The target is a lytic transglycosylase from Vibrio, or possibly one domain of it; such enzymes cut bacterial peptidoglycan.

Target sequence: MSMLRKIVLTLSLFSSVALANSHKQIYEDVEQKHNIPKEVLYALALTETGITTDEGQFMPWSYTLNWRGISYRFNSKSSACESLEWILTVSNAVDIGETQLHWKYHNKATGSACDYFDRDIAINRSAEVMNDCYKKHSNWIKAAGCYHRPAGGELAKIYEMKYLTHLKNVLNQEW

The binder is a 113-residue nanobody, numbered sequentially rather than by an antibody scheme.

Starting sequence: DVQLQASGGGSVQAGGSLRLSCVASQNVSSFDTLGWYRQVPGSQRERVALILYDFTRYAGSVEGRFTISRDNAKNSIYLQMNNLKPEDSAVYYCRASDSDVYWGQGTQVTVSS

Predicted complex (target, then binder):
Amino acid sequence: MSMLRKIVLTLSLFSSVALANSHKQIYEDVEQKHNIPKEVLYALALTETGITTDEGQFMPWSYTLNWRGISYRFNSKSSACESLEWILTVSNAVDIGETQLHWKYHNKATGSACDYFDRDIAINRSAEVMNDCYKKHSNWIKAAGCYHRPAGGELAKIYEMKYLTHLKNVLNQEW
Amino acid sequence: DVQLQASGGGSVQAGGSLRLSCVASQNVSSFDTLGWYRQVPGSQRERVALILYDFTRYAGSVEGRFTISRDNAKNSIYLQMNNLKPEDSAVYYCRASDSDVYWGQGTQVTVSS
């Protein structure tokens, strides 16, 4: 009885580690390519789309839209893309993907709005935007505010406080 | 015009130690990010150690063996490298950034078996 339970428990744990490692790999790749700390980008994604999974893991969510202040989360790219395509018939003021790229400002950097549901495309673009903001502000926390609200102001400062909380959490944990 | 001057490289046997130094032409407290990178010929520079605000981060291959630090009074950052291995052989570059990125000229570390 006790030996069978130990074997079952051992087998059920290894898949969670593999999934967590693959989710973060893109941030290491983008750090290398864009010369931006991976922790800075991951904290941005957590600030924008962080959700606690059924397994208890806090992580970003790729298939996310925000339109008129309401967040919509989808289980697939195809369903997210269908909703996005409808929104775009009436508005370009929509945040797309894991890092919530605002379509009005980022529509010339890609061929299709649905591309921003692809993690490699979205996170690479977000690194470019964060680096541009960093050049303006010389501070990653203010760069995150600039990312969220290029015009600045009180809403950017509120976002900066949320971002700082996530950045501290990311910097305090094992990668 | 920021200048970073790296030094302290050299040759050691495996298991040895080295301390790298990087002196900045301005106060190191003015930089948001400080780090050490390394490069072997034919490869990209890889991050070895980082100071971001009050936090330090390390590459997994060096964690527990290397320590990054700074001395604001001397405008310097350091990399203490203990228990060196042949795979640690590389040119080591210090890096600092504010809105721009600045690199040191590099210092060679060679670890023999």
């Amino acid at each position: 009885m006790s030996m069978l339970r130990k074997i079952v428990l051992t087998l059920s744990l290894f898949s969670s580690v593999a999934l967590a490692n693959s989710h973060k790999q893109i941030y290491e790749d983008v750090e290398q390519k864009h010369n931006i700390p991976k922790e800075v980008l991951y904290a941005l994604a957590l600030t924008e789309t962080g959700i606690t999974t059924d397994e208890g893991q806090f992580m970003p969510w790729s298939y996310t839209l925000n339109w008129r202040g309401i967040s919509y989360r989808f289980n697939s790219k195809s369903s997210a893309c269908e909703s996005l395509e409808w929104i775009l018939t009436v508005s370009n003021a929509v945040d797309i993907g894991e890092t919530q790229l605002h379509w009005k400002y980022h529509n010339k950097a890609t061929g299709s709005a649905c591309d921003y549901f692809d993690r490699d495309i979205a996170i690479n673009r977000s690194a470019e935007v964060m680096n541009d903001c960093y050049k303006k502000h010389s501070n990653w926390i203010k760069a995150a505010g600039c990312y969220h609200r290029p015009a600045g102001g009180e809403l950017a400062k509120i976002y900066e406080m949320k971002y700082l909380t996530h950045l501290k959490n990311v910097l305090n944990q094992e990668w | 015009d920021v200048q970073l001057q790296a030094s302290g490289g050299g040759s050691v046997q495996a298991g040895g130690s080295l301390r790298l130094s990087c002196v900045a032409s301005q106060n190191v407290s003015s930089f948001d990010t400080l780090g050490w990178y390394r490069q072997v010929p034919g490869s990209q520079r890889e991050r070895v150690a980082l100071i971001l605000y009050d936090f330090t981060r390390y590459a997994g291959s060096v964690e527990g063996r290397f320590t990054i630090s700074r001395d604001n009074a001397k405008n310097s950052i350091y990399l203490q490298m203990n228990n060196l291995k042949p795979e640690d052989s590389a040119v080591y570059y210090c890096r600092a950034s504010d809105s721009d990125v600045y690199w040191g000229q590099g210092t060679q570390v060679t670890v023999s078996s």

The site combines helix and loop residues from three stretches of the target: E31 to V40, Y134 to I141, and L167 to W175. Initially, the binder's CDR1 and CDR3 meet the middle stretch, its framework meets the first, and CDR2 reaches all three. Every structure and binding outcome here is a computed prediction, not a measurement. Each round makes substitutions in the incumbent, the best design so far, and is judged against it.

## Round 1: L52Y

With L52Y in CDR2, the modelled interface deteriorates sharply. The binder's leucine rests against target L171, whereas the tyrosine variant cannot be placed reliably. A larger, more polar side chain probably fits this hydrophobic contact poorly. L52 stays.

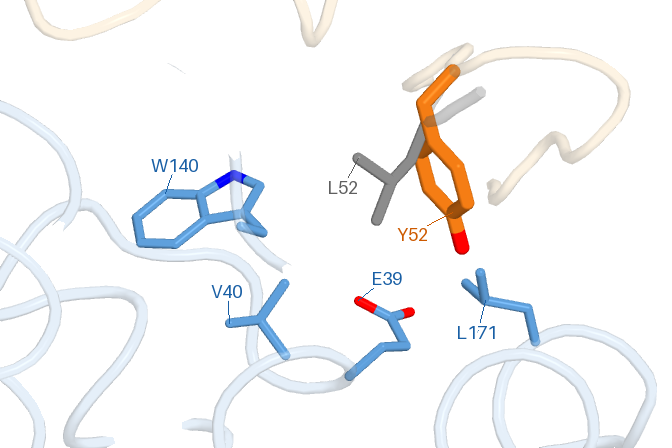
L52Y, overlaid on the earlier pose near target E39, V40, W140 and L171, with the old side chain gray, the new one orange and target residues blue. Throughout, dashed lines are the polar contacts of just the one model drawn; the discussion ignores those that don't recur across predictions.

## Round 2: F55A/R57L

F55A/R57L, both in CDR2, leaves the modelled interface about as good as before. The pose, however, is different. Binder F55 lay against target K168, L171 and N172, while binder R57 formed a salt bridge with target E39, touched L171 and hydrogen-bonded to the backbone of L171 and Q173. Now the alanine grazes target R68 and Y72, and the leucine meets W67 and W86. The even result therefore says little about what the original site tolerates. The incumbent stands.

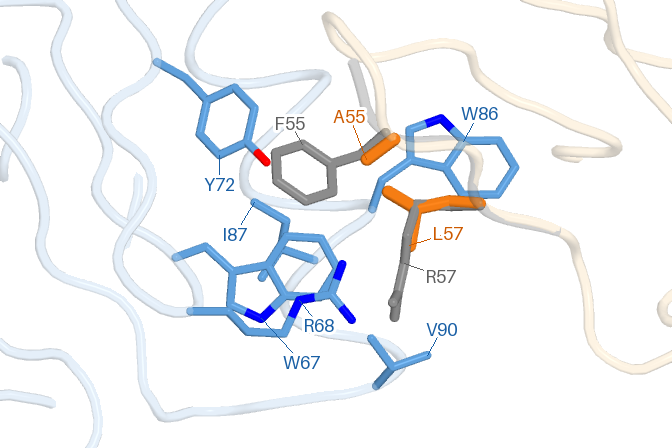
F55A/R57L, with the old binder overlaid on the new pose near target W67, R68, Y72 and W86.

## Round 3: F55Y

The modelled interface improves with F55Y. The ring keeps its contact with target L171 and N172 but loses K168, and binder framework residue R47 settles against target E31. A hydroxyl may suit the polar rim of this patch, though it makes no new hydrogen bond that would explain the gain. F55Y is carried forward.

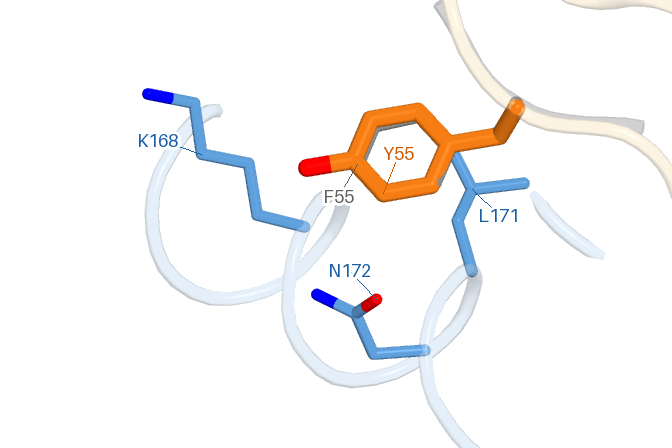
F55Y beside target K168, L171 and N172.

## Round 4: Y55R/S97V

Y55R/S97V changes CDR2 and CDR3 together, and the modelled interface deteriorates severely. No dependable pose emerges. Arginine replaces the ring covering target L171 with a positive charge near target K168, and valine removes a hydroxyl at the edge of target Y134. Either could be responsible, and neither is kept.

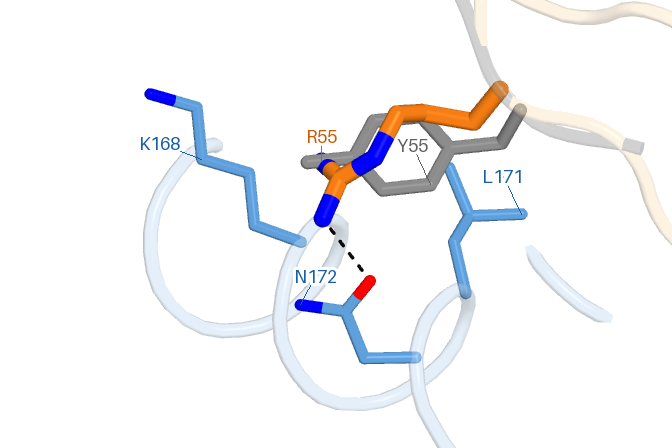
Y55R near target K168, L171 and N172.

## Round 5: D32L

D32L, in CDR1, makes the modelled interface deteriorate markedly. The binder's aspartate lies against target Y134 and hydrogen-bonds to it; with leucine, the binder's position becomes uncertain. Leucine is similar in size but its side chain cannot accept a hydrogen bond, suggesting that polarity matters here. D32 remains.

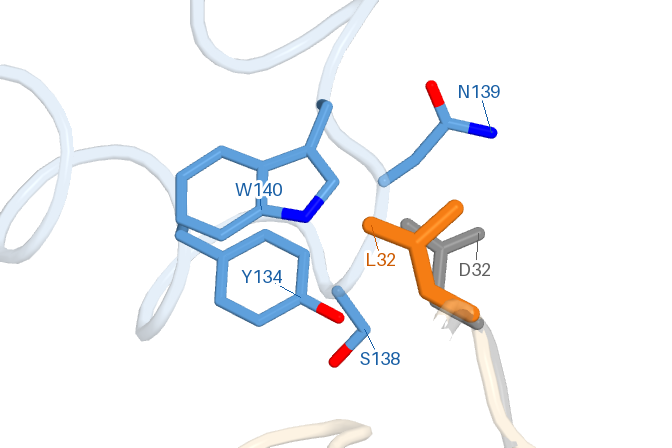
D32L, overlaid on the earlier pose near target Y134, S138, N139 and W140.

## Round 6: L50Y/L52T

Under the CDR2 pair L50Y/L52T, the modelled interface deteriorates greatly. Binder L50 only brushes target P37 and E39, and binder L52 contacts target L171. The variant has no reliable placement. Tyrosine may crowd the first position, or threonine may offer too little hydrophobic surface at the second. Both leucines stay.

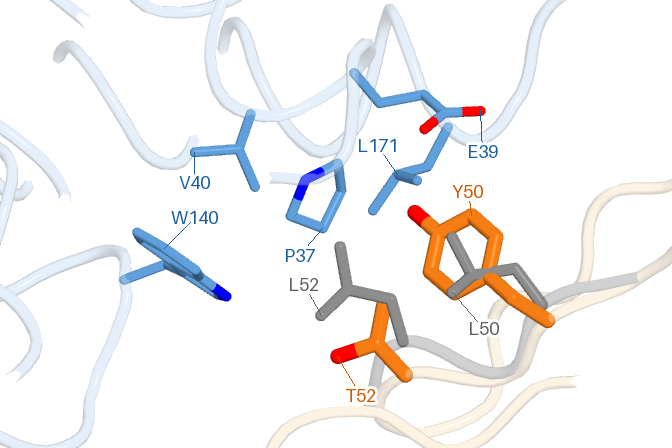
L50Y/L52T, overlaid on the earlier pose near target P37, E39, V40, W140 and L171.

## Round 7: S99I

After S99I in CDR3, the modelled interface deteriorates. Serine sits against target K135 and S138, but isoleucine only skims those residues and Y134. Binder R95 loses its hydrogen bond to the backbone of target N35, and binder D100 its salt bridge to target K135. The branched side chain seems to hold the loop away from the surface, and it is discarded.

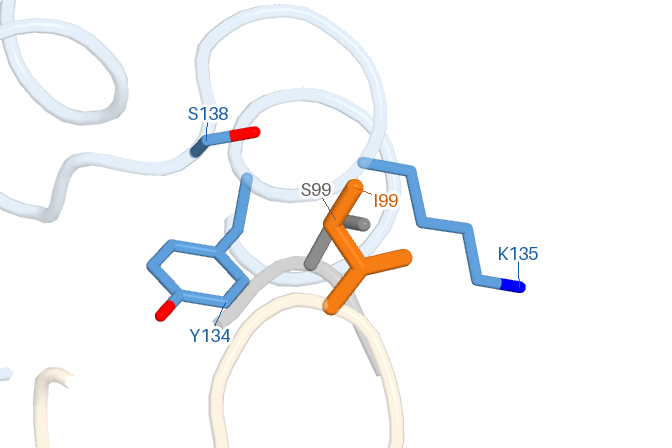
S99I beside target Y134, K135 and S138.

## Round 8: Y53R

A large deterioration of the modelled interface follows Y53R in CDR2. The binder's tyrosine leans on target I141 and hydrogen-bonds to the backbone of W140. Arginine yields no trustworthy pose. It can donate hydrogen bonds, but its flexible, charged chain is probably a poor replacement for a flat ring against isoleucine. Y53 is retained.

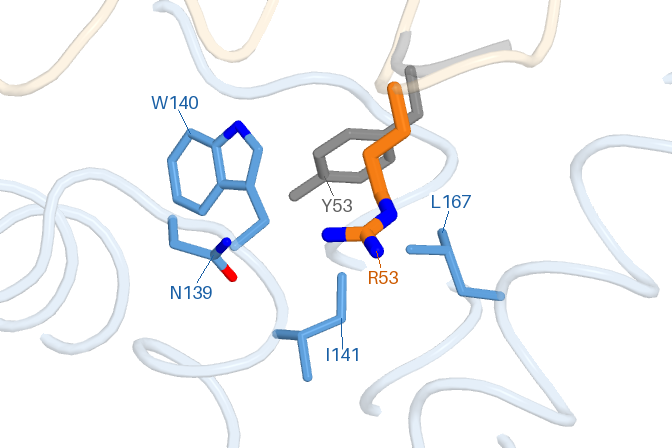
Y53R near target N139, W140, I141 and L167.

## Round 9: Y55Q/S99D

Y55Q/S99D is next, and the modelled interface deteriorates steeply. The prediction cannot settle on a placement. Glutamine removes the aromatic surface facing target L171 and N172. Aspartate might be expected to pair with target K135, which the serine touches, but no benefit is apparent. The effects cannot be separated, and both substitutions are dropped.

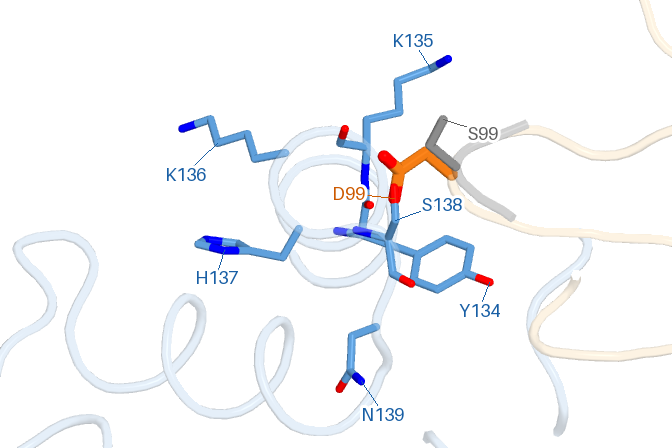
S99D, overlaid on the earlier pose near target Y134, K135, S138 and N139.

## Round 10: S97F/D98N

With S97F/D98N in CDR3, the modelled interface holds roughly steady. Where serine grazed target Y134, phenylalanine lies against both Y134 and W140. Asparagine preserves the hydrogen bond from the binder's backbone to Y134. However, binder S99 trades target K135 for Y134, and binder D100 loses its salt bridge to K135. Gains and losses may cancel, and the incumbent is unchanged.

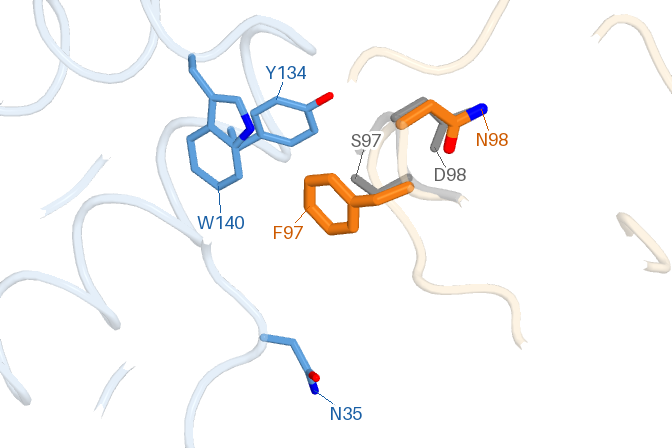
S97F/D98N near target N35, Y134 and W140.

## Round 11: S99G

S99G improves the modelled interface substantially. The serine's contacts with target K135 and S138 give way to a hydrogen bond from the glycine backbone to target Y134. The backbone of binder D98 now bonds to target S138, and binder Y53 gains a hydrogen bond to target N139. Having no side chain, glycine probably lets CDR3 bend closer to the target, consistent with the setback from isoleucine. The incumbent now carries F55Y/S99G.

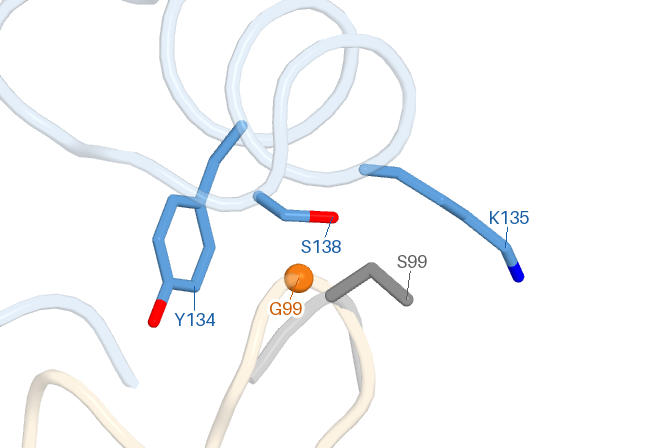
S99G beside target Y134, K135 and S138.

## Round 12: Y55W/S97I

For Y55W/S97I, the modelled interface deteriorates considerably. The incumbent's Y55 touches target K168, L171 and N172; tryptophan covers K168 and L171 and hydrogen-bonds to N172. Isoleucine keeps the serine's backbone bond and packing with target Y134, but not its side-chain hydrogen bond.

Binder V101 gains contact with target N35, while hydrogen bonds disappear from binder D32 to target W140, binder Y53 to target N139, and binder R95 to target N35. The local loss points tentatively to isoleucine, but neither substitution is tested alone. The pair is rejected.

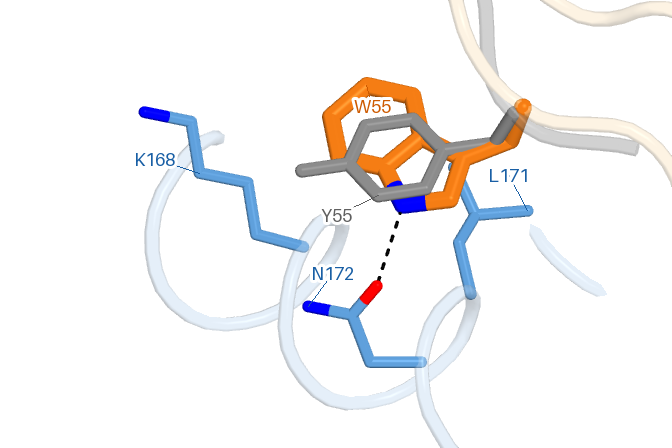
Y55W beside target K168, L171 and N172.

## Round 13: G99E

The modelled interface deteriorates heavily with G99E. Glutamate touches target K135 and hydrogen-bonds to S138, but glycine's backbone bond to target Y134 is gone. So are the hydrogen bonds from binder D32 and T33 to target W140, and from binder Y53 to target N139. A side chain here appears to buy local contacts at the expense of how the other loops sit. G99 stays.

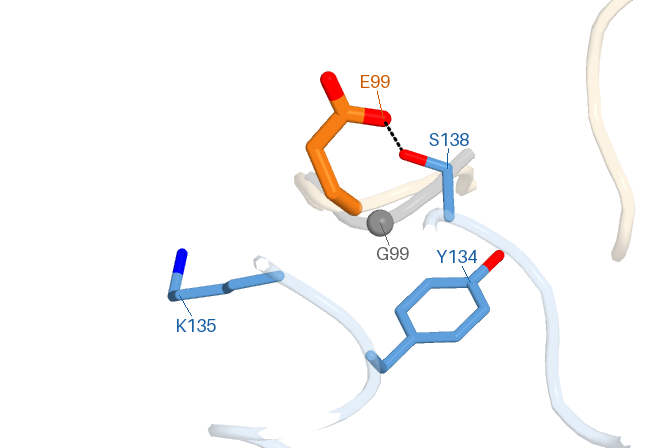
G99E beside target Y134, K135 and S138.

## Round 14: Y55W/D98R

Combining Y55W/D98R improves the modelled interface. Tryptophan again covers target K168 and L171 and adds a hydrogen bond to N172. At binder position 98, the backbone now bonds to target Y134 as well as S138; the arginine forms no salt bridge. Tryptophan is thus compatible with this site, which strengthens the suspicion of S97I in round 12, although neither substitution can claim this gain alone. Both join the incumbent.

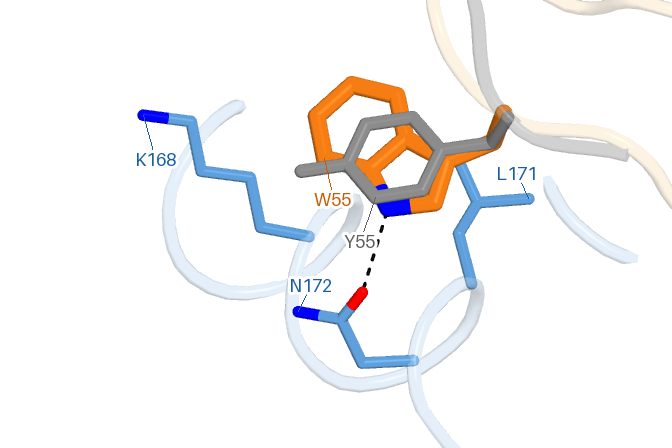
Y55W next to target K168, L171 and N172.

## Round 15: L52F/R57S

L52F/R57S brings a major deterioration of the modelled interface. The binder can no longer be positioned with confidence. Phenylalanine adds bulk against target L171, as tyrosine did in round 1. Serine is uncharged and probably too short to replace arginine's links to target E39 and the backbone of L171 and Q173. Either loss of fit could suffice, and the incumbent remains.

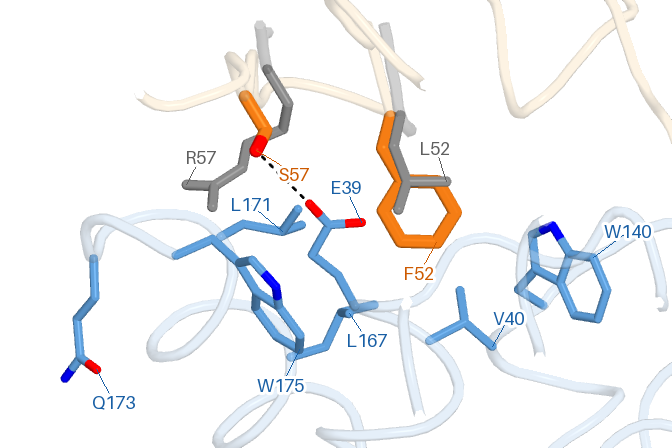
L52F/R57S near target E39, V40, W140, L171 and Q173.

## Round 16: L50W

With L50W, the modelled interface deteriorates drastically. The binder's leucine makes only glancing contact with target P37 and E39, yet tryptophan leaves no credible pose. Together with round 6, this suggests that a light contact need not mean room for a large ring. L50 is kept.

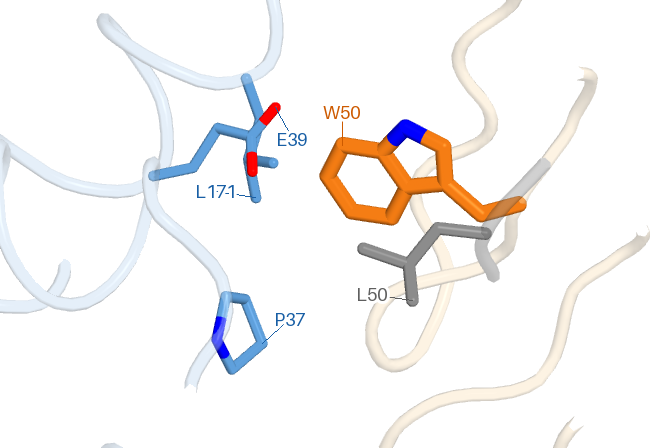
L50W near target P37, E39 and L171.

## Round 17: R57Y/R98N

R57Y/R98N causes the modelled interface to deteriorate sharply, and no reliable pose is found. Tyrosine cannot reproduce the salt bridge from binder R57 to target E39. Binder R98 bonds to target Y134 and S138 through its backbone, and asparagine preserved such a bond in round 10. R57Y is therefore the likelier cause, though it is not isolated. Neither substitution is adopted.

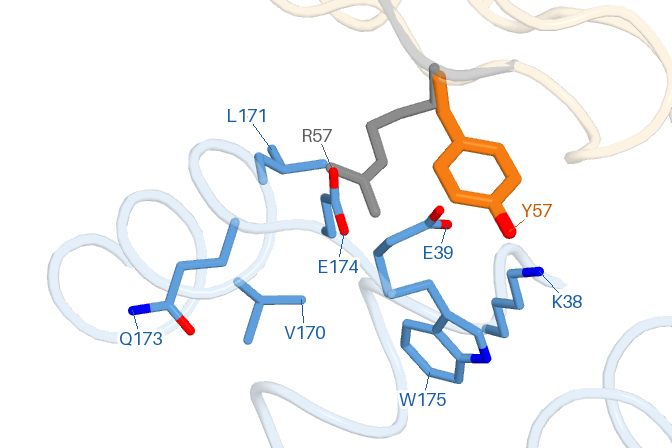
R57Y, overlaid on the earlier pose near target K38, E39, L171 and Q173.

## What the target wants

The best design comes from round 14 and differs from the start by F55W/D98R/S99G. Its modelled interface is greatly improved and confidently predicted.

Final sequence: DVQLQASGGGSVQAGGSLRLSCVASQNVSSFDTLGWYRQVPGSQRERVALILYDWTRYAGSVEGRFTISRDNAKNSIYLQMNNLKPEDSAVYYCRASRGDVYWGQGTQVTVSS

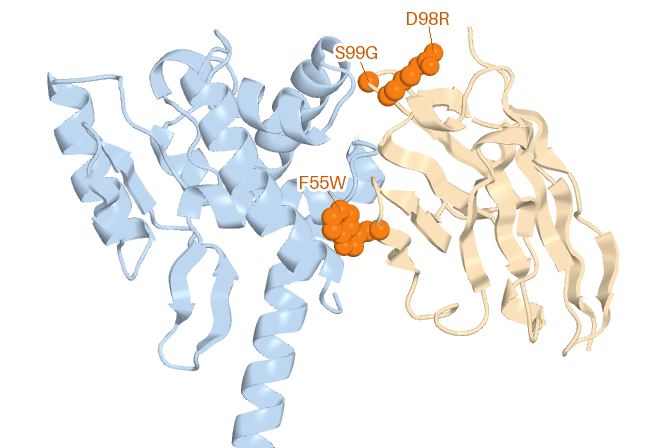
The final complex, with the target pale blue, the binder pale orange and side chains that differ from the start as orange spheres.

Around target Y134 to W140, the predictions favor close backbone contact and small polar side chains. Binder G99 gives the clearest gain from a single substitution, with serine, isoleucine and glutamate all inferior. Binder D32, T33 and S97 supply hydrogen bonds to target Y134 or W140, and binder R98 contributes through its backbone. Phenylalanine at 97 is tolerated in one pairing, whereas both variants with a branched aliphatic residue there fare badly.

Over target I141 and L171, the predictions favor fitted hydrophobic surfaces: binder Y53, L52, and tyrosine or tryptophan at 55. Binder R57 appears to anchor this pose through target E39 and the nearby backbone, since every variant lacking it either relocates or loses a reliable placement. Framework R47 also pairs with target E31 and E39, framework Q44 and R45 bond to target Q32, and binder R95 and D100 reach target N35 and K135, respectively; none of these binder positions is varied.

The predictions argue against large rings at binder positions 50 and 52, leucine at 32, arginine at 53, and a side chain at 99, even one that makes new contacts of its own.